Student: The site on this target, the ribonuclease P protein component from Planctomycetota, has an arginine in a loop just ahead of a strand. How does a nanobody fit around it?
Here is the target: MNNVDLSERFPKEHRLRKIPGFIRVYQHRCSVSDRLVILYGCRNEAGISRLGLSVSRKVGNAVVRNRWKRLLREAFRLSNQKLPVAIDLVVIPKRGGQPCLASLVNSLGSLSWELDRRLRKKIQGR
And the starting nanobody: QVQLQESGGGLVQPGGSLRLSCAASGTDVEINFMGWYRQAPGKERELVASIAPLNVIKYAESVEGRFTISRDNVKNTLYLQMNSLKPEDTAMYYCRDDITESWGQGTQVTVSS

Here is the predicted structure of the unmutated complex.
Amino acid sequence: MNNVDLSERFPKEHRLRKIPGFIRVYQHRCSVSDRLVILYGCRNEAGISRLGLSVSRKVGNAVVRNRWKRLLREAFRLSNQKLPVAIDLVVIPKRGGQPCLASLVNSLGSLSWELDRRLRKKIQGR
Amino acid sequence: QVQLQESGGGLVQPGGSLRLSCAASGTDVEINFMGWYRQAPGKERELVASIAPLNVIKYAESVEGRFTISRDNVKNTLYLQMNSLKPEDTAMYYCRDDITESWGQGTQVTVSS
């Protein structure tokens, strides 16, 4: 196992900047969801996909919220090469979800490609 | 199961004001992509205003400056404040959760003298 702690497993270039990045993603008004999460997304010009997490206090206490963040970061890291390229993603956990790594990998995979399809339609329809 | 209940419509004179409410359950107005749509007789349903997290808001050009979308995250309720109403604003107004594509039943707004 690498000596890198968990906070450094997720490279900075794959992190979406907090407020400015989230606002830009929301301005594109493109989202998808399943039982576990909502994904908002937009194209970027960075050439790589980036992840932002928005975990509401409504999903649980600090322990529950930190578990969500940890699982989502790991799911993104494991899925990154299989995800659409050059998409900024904001992931919002839903209240009442029972996440595990496998389910979040599946959610990110399927939802991100549906989001990619919707983003392509918006570009073509303009 | 998402349920959206609109209220606050009615008959109003040109230049008047109305405030529409949309009480939501089964969805969270704070984190969802929410919107107000309207449909006039013989026309297609159109976006009036939408709100996303961090209060990212968009208005139809025809209502900008006159209408204000907002929400109360504690009451889980979406609002549309409509000022300087015109006869062309006459329509059935619908609340929508764009994520789940759920619609309310609608509330009628009629602007005439």
């Amino acid at each position: 196992m690498n000596n890198v702690d968990l906070s450094e497993r997720f490279p900075k270039e794959h992190r979406l900047r907090k407020i400015p990045g989230f606002i830009r993603v929301y301005q594109h008004r493109c989202s998808v969801s399943d039982r576990l999460v909502i994904l908002y997304g937009c194209r970027n010009e960075a050439g790589i996909s980036r992840l932002g997490l928005s975990v509401s206090r409504k999903v649980g206490n600090a322990v529950v919220r930190n578990r969500w963040k940890r699982l989502l970061r790991e799911a993104f890291r494991l899925s990154n090469q299989k995800l659409p390229v050059a998409i900024d993603l904001v992931v919002i956990p839903k209240r009442g979800g029972q996440p595990c790594l496998a389910s979040l990998v599946n959610s990110l995979g399927s939802l991100s490609w549906e989001l990619d399809r919707r983003l392509r339609k918006k570009i073509q329809g303009r | 199961q998402v349920q959206l209940q609109e209220s606050g419509g009615g008959l109003v004179q040109p230049g008047g004001s109305l405030r529409l409410s949309c009480a939501a359950s089964g969805t969270d107005v704070e984190i969802n992509f929410m919107g107000w749509y309207r449909q006039a007789p013989g026309k297609e349903r159109e976006l009036v205003a939408s709100i996303a997290p961090l209060n990212v808001i968009k208005y139809a050009e025809s209502v900008e400056g006159r209408f204000t979308i907002s929400r109360d995250n504690v009451k889980n309720t979406l609002y549309l404040q409509m000022n300087s109403l015109k006869p062309e604003d006459t329509a059935m107004y619908y609340c929508r959760d764009d994520i789940t594509e759920s619609w309310g039943q609608g509330t009628q707004v009629t602007v005439s003298s």

Tutor: That is target R29. Binder F33, S50 and K58 surround it, K58 bringing a like charge close. Binder CDR2 rests on a target helix carrying I19, I23, Y26 and Q27, while CDR1 forms backbone hydrogen bonds with target Y40 and salt bridges with the target's own K58. Numbering is sequential along each chain, with no antibody scheme. All structures and outcomes here are computed predictions, untested by experiment.

Student: What does F33W do in the binder's CDR1?

Tutor: It is disfavored by the calculation. Tryptophan keeps phenylalanine's contacts with target R29 and Y40, but binder A52 loses touch with target Y26. The larger ring may nudge CDR2 aside.

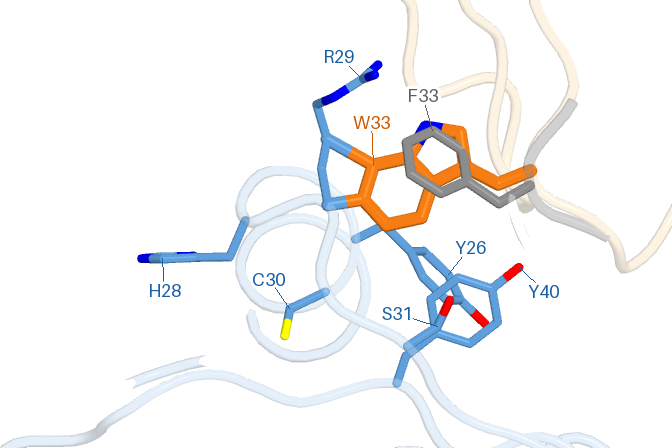
F33W near target R29 and Y40, with the old side chain gray, the new one orange and target residues blue. Here and below, any dashes link polar atoms that lie close in one sampled model; the text goes by what most predictions agree on, which may be fewer bonds.

Student: And L54G, in CDR2?

Tutor: Predicted affinity decreases sharply. Leucine lies against target I19 and Y26, and the glycine mutant cannot be placed reliably. Removing the side chain probably both uncovers that hydrophobic surface and loosens the loop.

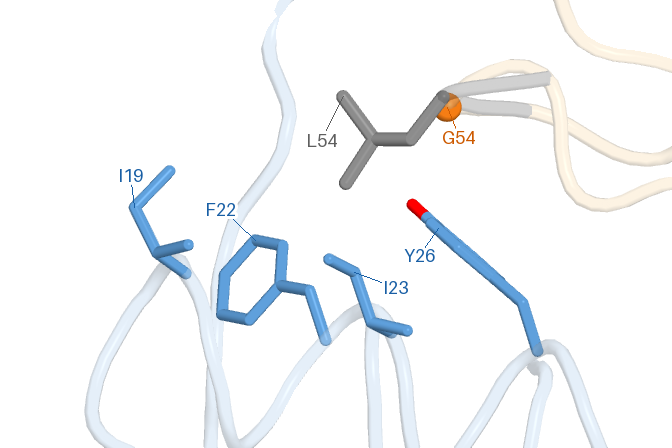
L54G beside target I19 and Y26.

Student: What about D28N, in CDR1?

Tutor: It comes out behind in the prediction. Aspartate forms a salt bridge with target K58, which asparagine only grazes. The two are similar in shape, so the lost charge is the likely cause.

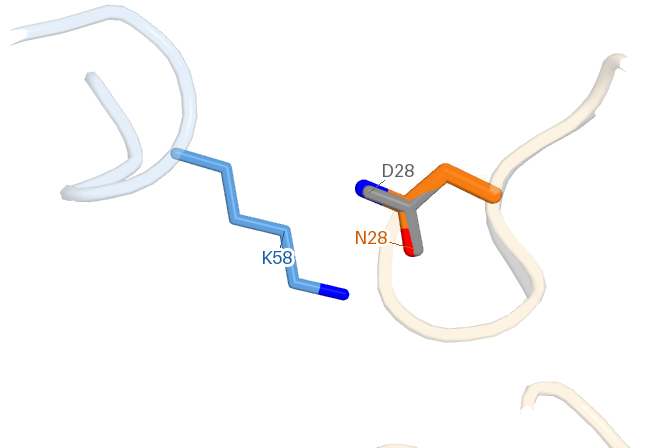
D28N beside target K58.

Student: How does L54V fare?

Tutor: It is predicted to diminish binding. Valine still meets target Y26 but no longer reaches I19. Together with the glycine mutant, this suggests that side-chain length matters here.

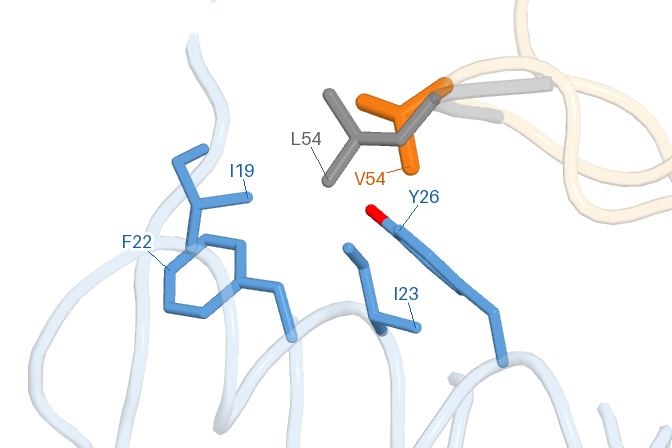
L54V near target I19, F22 and Y26.

Student: And V56M, further along CDR2?

Tutor: The calculation strongly disfavors it. Valine nestles among target I23, Y26 and Q27, whereas methionine yields no dependable binding mode. The space may suit a compact side chain better than a long, flexible one.

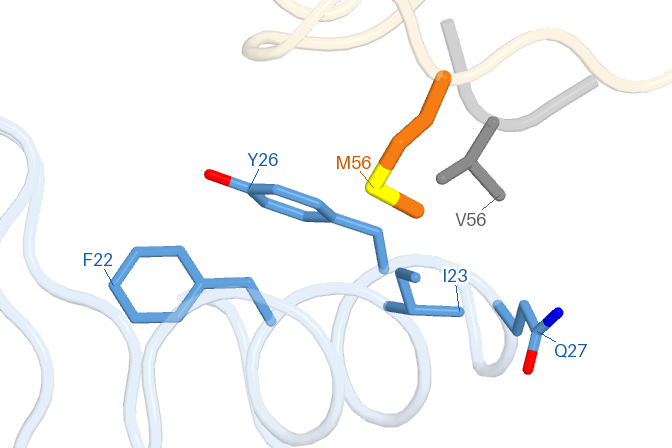
V56M among target I23, Y26 and Q27.

Student: What happens with V29L/F33E, both in CDR1?

Tutor: Predicted affinity increases greatly, and this becomes the best design so far. Glutamate keeps the backbone hydrogen bond to target Y40, and adds a salt bridge with R29 and a hydrogen bond to S31. Binder S50 and V56 gain backbone hydrogen bonds with R29, and binder K58 bonds to the backbone of target Q27, though A52 leaves Y26. Neither residue at binder position 29 contacts the target steadily. Charge pairing with the arginine is the plausible explanation, but the mutations arrive together.

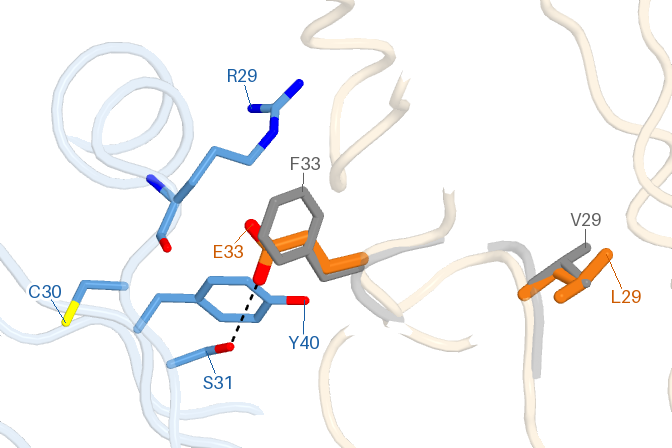
V29L/F33E with target R29, S31 and Y40.

Student: With those carried forward, what does I57T do in CDR2?

Tutor: The prediction is essentially unchanged, so isoleucine stays. Both residues merely brush target R29, which may be why polarity matters little here.

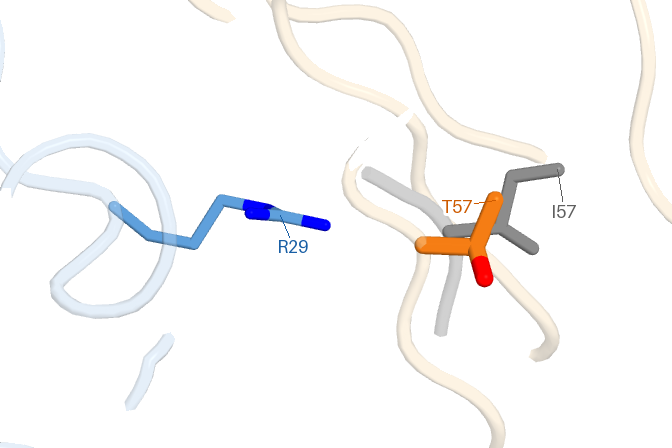
I57T near target R29.

Student: And E30N/E33Y, in CDR1?

Tutor: That mutant falls far behind in the prediction. N30 loses the salt bridge to target K58. Y33 can hydrogen-bond to target R29, but gives up the salt bridge and the bond to S31, and the newly gained CDR2 hydrogen bonds disappear. Both mutations remove an acid facing a base, so either could be responsible.

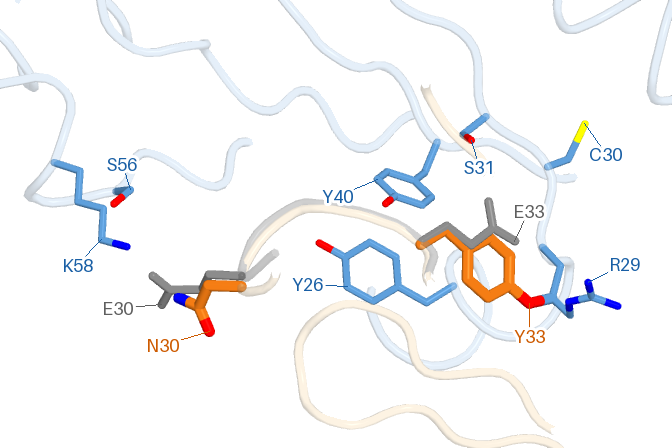
E30N/E33Y with target R29, Y40 and K58.

Student: How about I51D/K58E, in CDR2?

Tutor: It is predicted to diminish binding greatly. Binder E58 still lies against target R29 but forms no salt bridge, and lysine's hydrogen bond to the backbone of target Q27 is gone. Position 51 hardly meets R29 either way; it usually points into a nanobody's core, where aspartate could disturb the fold. The effects cannot be separated, but simply adding acids near the arginine is not enough.

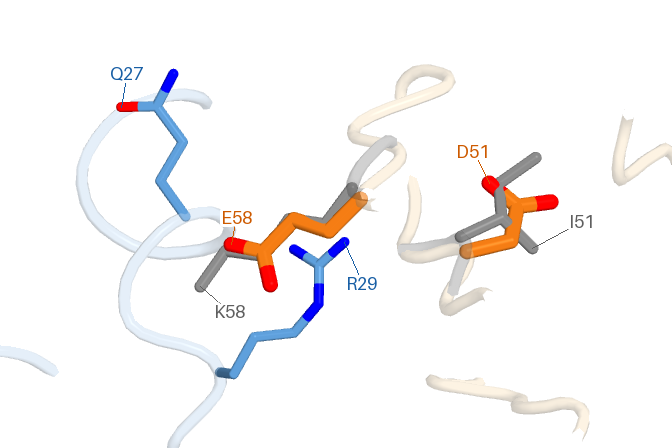
I51D/K58E near target Q27 and R29.

Student: What does I99T do in CDR3?

Tutor: It is favored by the calculation and joins V29L/F33E in the best design so far. Isoleucine touches target S31 and I38; threonine hydrogen-bonds to S31 and sits against S31 and V32. A small hydroxyl-bearing side chain seems to suit this partly polar strand. The interface also resettles: binder E33 gains contact with target Y40, and framework Y37 and L47 reach R29, replacing the backbone-mediated bonds of binder S50, V56 and K58.

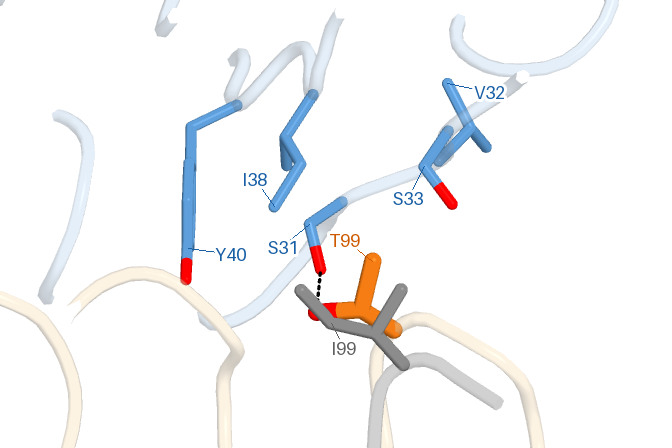
I99T beside target S31, V32 and I38.

Student: From that design, what about E101G in CDR3?

Tutor: Predicted affinity holds about level, and E101 stays. Glycine loses a salt bridge with target R118 and makes no lasting contact. Perhaps that pair is exposed to water and contributes little.

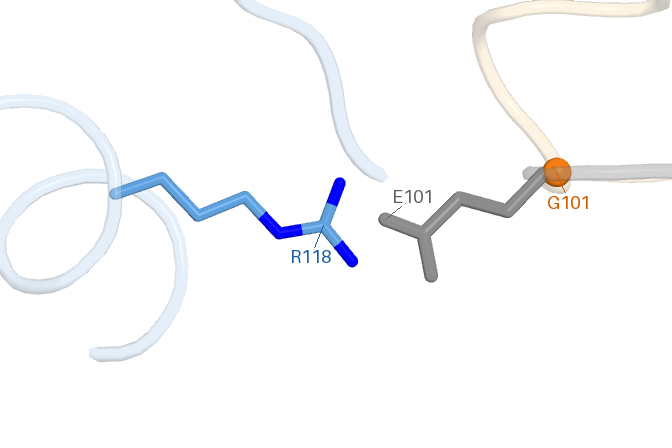
E101G near target R118.

Student: And I31L/P53D, spanning CDR1 and CDR2?

Tutor: It is heavily disfavored by the calculation. Binder I31 normally fits against target I38 and I92, and P53 against Y26 and Y40, but the mutant has no trustworthy placement. Leucine's different branching, a charge against aromatic rings, or the loss of proline's rigidity could each contribute.

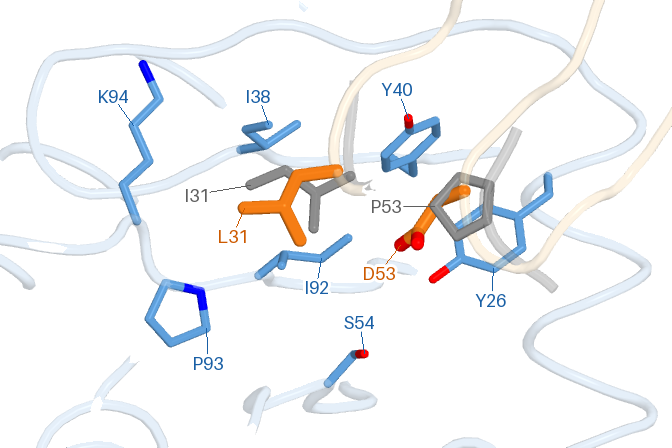
I31L/P53D laid onto the earlier design's pose, with target Y26, I38, Y40 and I92.

Student: How does D98H fare, in CDR3?

Tutor: Predicted affinity drops steeply. Aspartate forms a salt bridge with target R29, while histidine finds no stable partner. Binder Y37 and L47 also lose R29, E33 loses its bond to target S31, and binder K58 again brings its positive charge near the arginine. D98 appears to help organize this whole cluster.

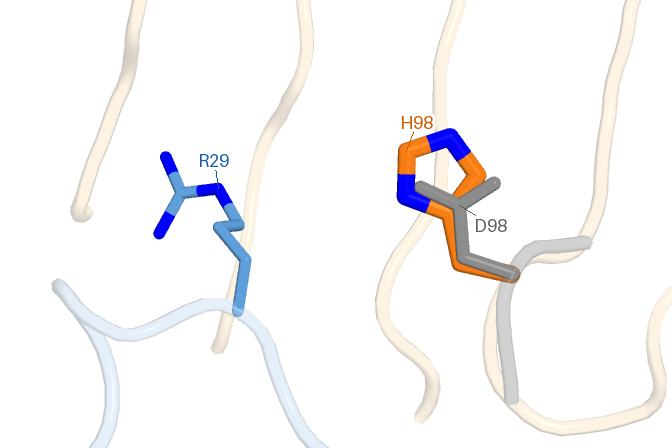
D98H near target R29.

Student: What if the binder takes E33F/T99I?

Tutor: It comes out far behind in the prediction. The salt bridge from position 33 to target R29 goes, as do the hydrogen bonds from both positions to S31, and the framework withdraws from R29. I99 returns to target I38. This is the starting sequence with only V29L, so that mutation alone cannot account for the accumulated gains.

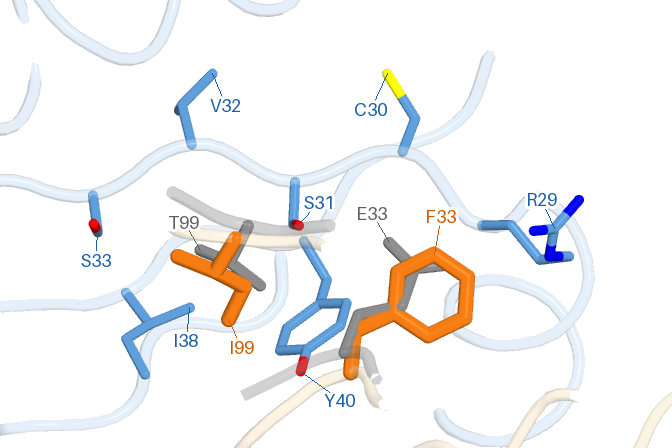
E33F/T99I with target R29, S31, I38 and Y40.

Student: And S50W/L54R, in CDR2?

Tutor: The calculation rates it about even, and it is not carried forward. W50 touches target R29 without serine's hydrogen bond. R54 keeps the contact with target Y26, leucine's only steady partner in this design, perhaps through its long aliphatic stem. Binder E33 gains a bond to the backbone of target S31 but loses its salt bridge, and Y37 and L47 leave R29. The contacts do not explain why those losses cost so little.

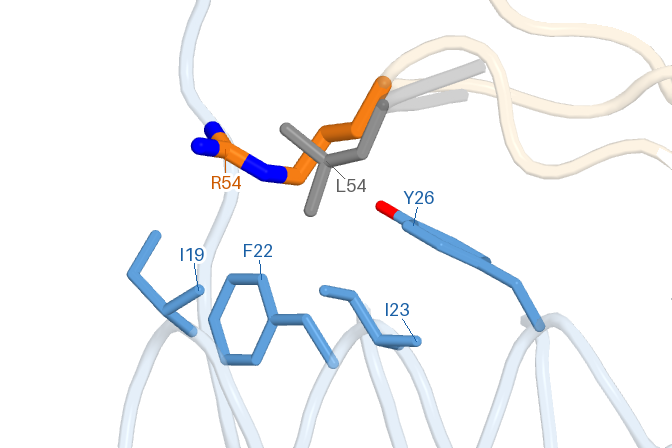
The L54R mutation of this mutant, near target I19 and Y26.

Student: What about E33D, in CDR1?

Tutor: Predicted binding hardly changes, so glutamate stays. Aspartate retains the salt bridge with target R29 and the contacts with Y40. It drops the hydrogen bond to S31, while binder Y37 loses its bond to R29 and A52 leaves Y26. In this setting, negative charge seems to matter more than exact length.

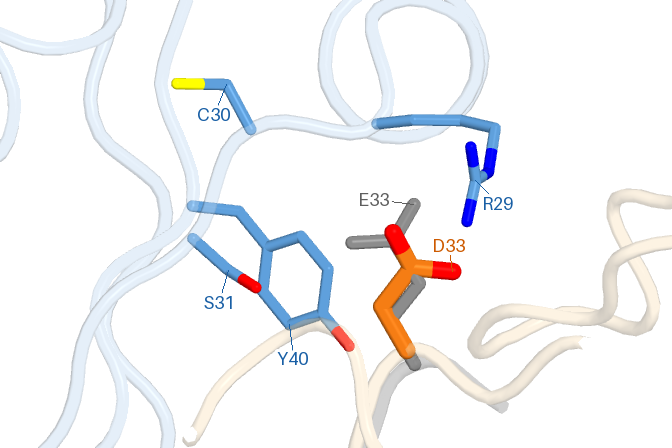
E33D with target R29, S31 and Y40.

Student: And E33D/P53L, in CDR1 and CDR2?

Tutor: The pair is predicted to weaken binding severely. D33 again pairs with target R29. L53 keeps target Y26 but trades Y40 for I92, and binder A52 shifts from Y26 to Y40. Since E33D alone is neutral, P53L is the likely cause. Proline's compact, rigid ring may hold CDR2 properly against both tyrosines.

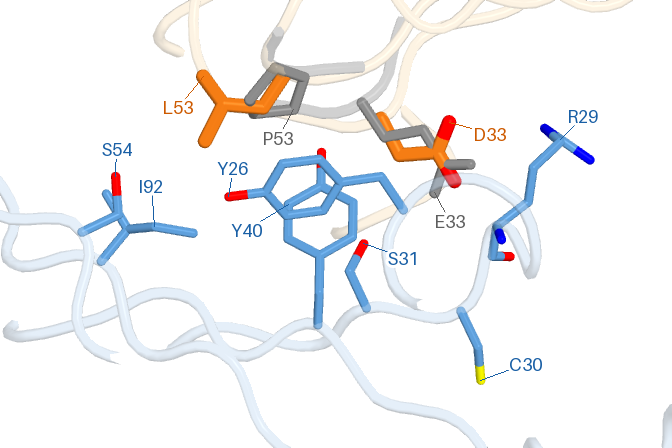
E33D/P53L with target Y26, R29, Y40 and I92.

Student: Which design comes out best overall?

Tutor: V29L/F33E/I99T, which is far ahead of the start in the prediction and has a confidently modelled interface.
Its sequence is: QVQLQESGGGLVQPGGSLRLSCAASGTDLEINEMGWYRQAPGKERELVASIAPLNVIKYAESVEGRFTISRDNVKNTLYLQMNSLKPEDTAMYYCRDDTTESWGQGTQVTVSS

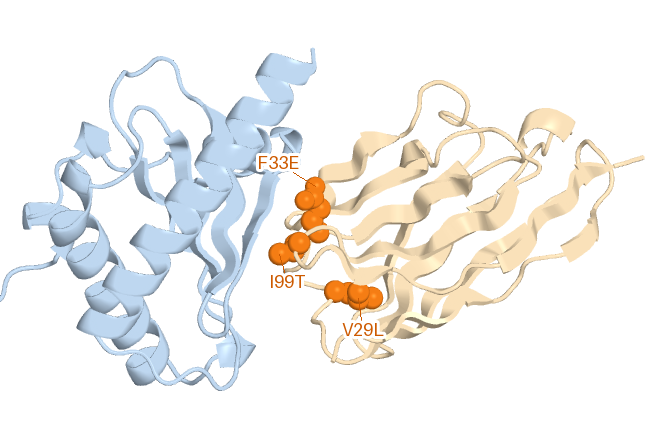
The whole final complex, with the target pale blue, the binder pale orange and side chains that differ from the start as orange spheres.

Student: So what does this target want from a binder?

Tutor: The predictions favor well-placed acids around target R29: aspartate at binder position 98 and glutamate or aspartate at 33, supported by Y37, L47 and S50. They prefer threonine to isoleucine at 99, where it bonds to target S31. Toward target K58, they favor keeping the CDR1 acids, though only D28 is tested alone, in the starting design, and E30 makes the final salt bridge.

Against target Y26 and its neighbors, they favor proline at binder 53, a side chain with leucine's reach at 54 and compact valine at 56. Binder I31 covers target I38 and I92, although its role is not isolated. Positions 57 and 101 look more forgiving.

The changes to avoid, by these predictions, are aromatic residues at binder 33, losing the acid at 98, shortening 54, lengthening 56, replacing P53, and adding acids to CDR2 merely because the target is positively charged.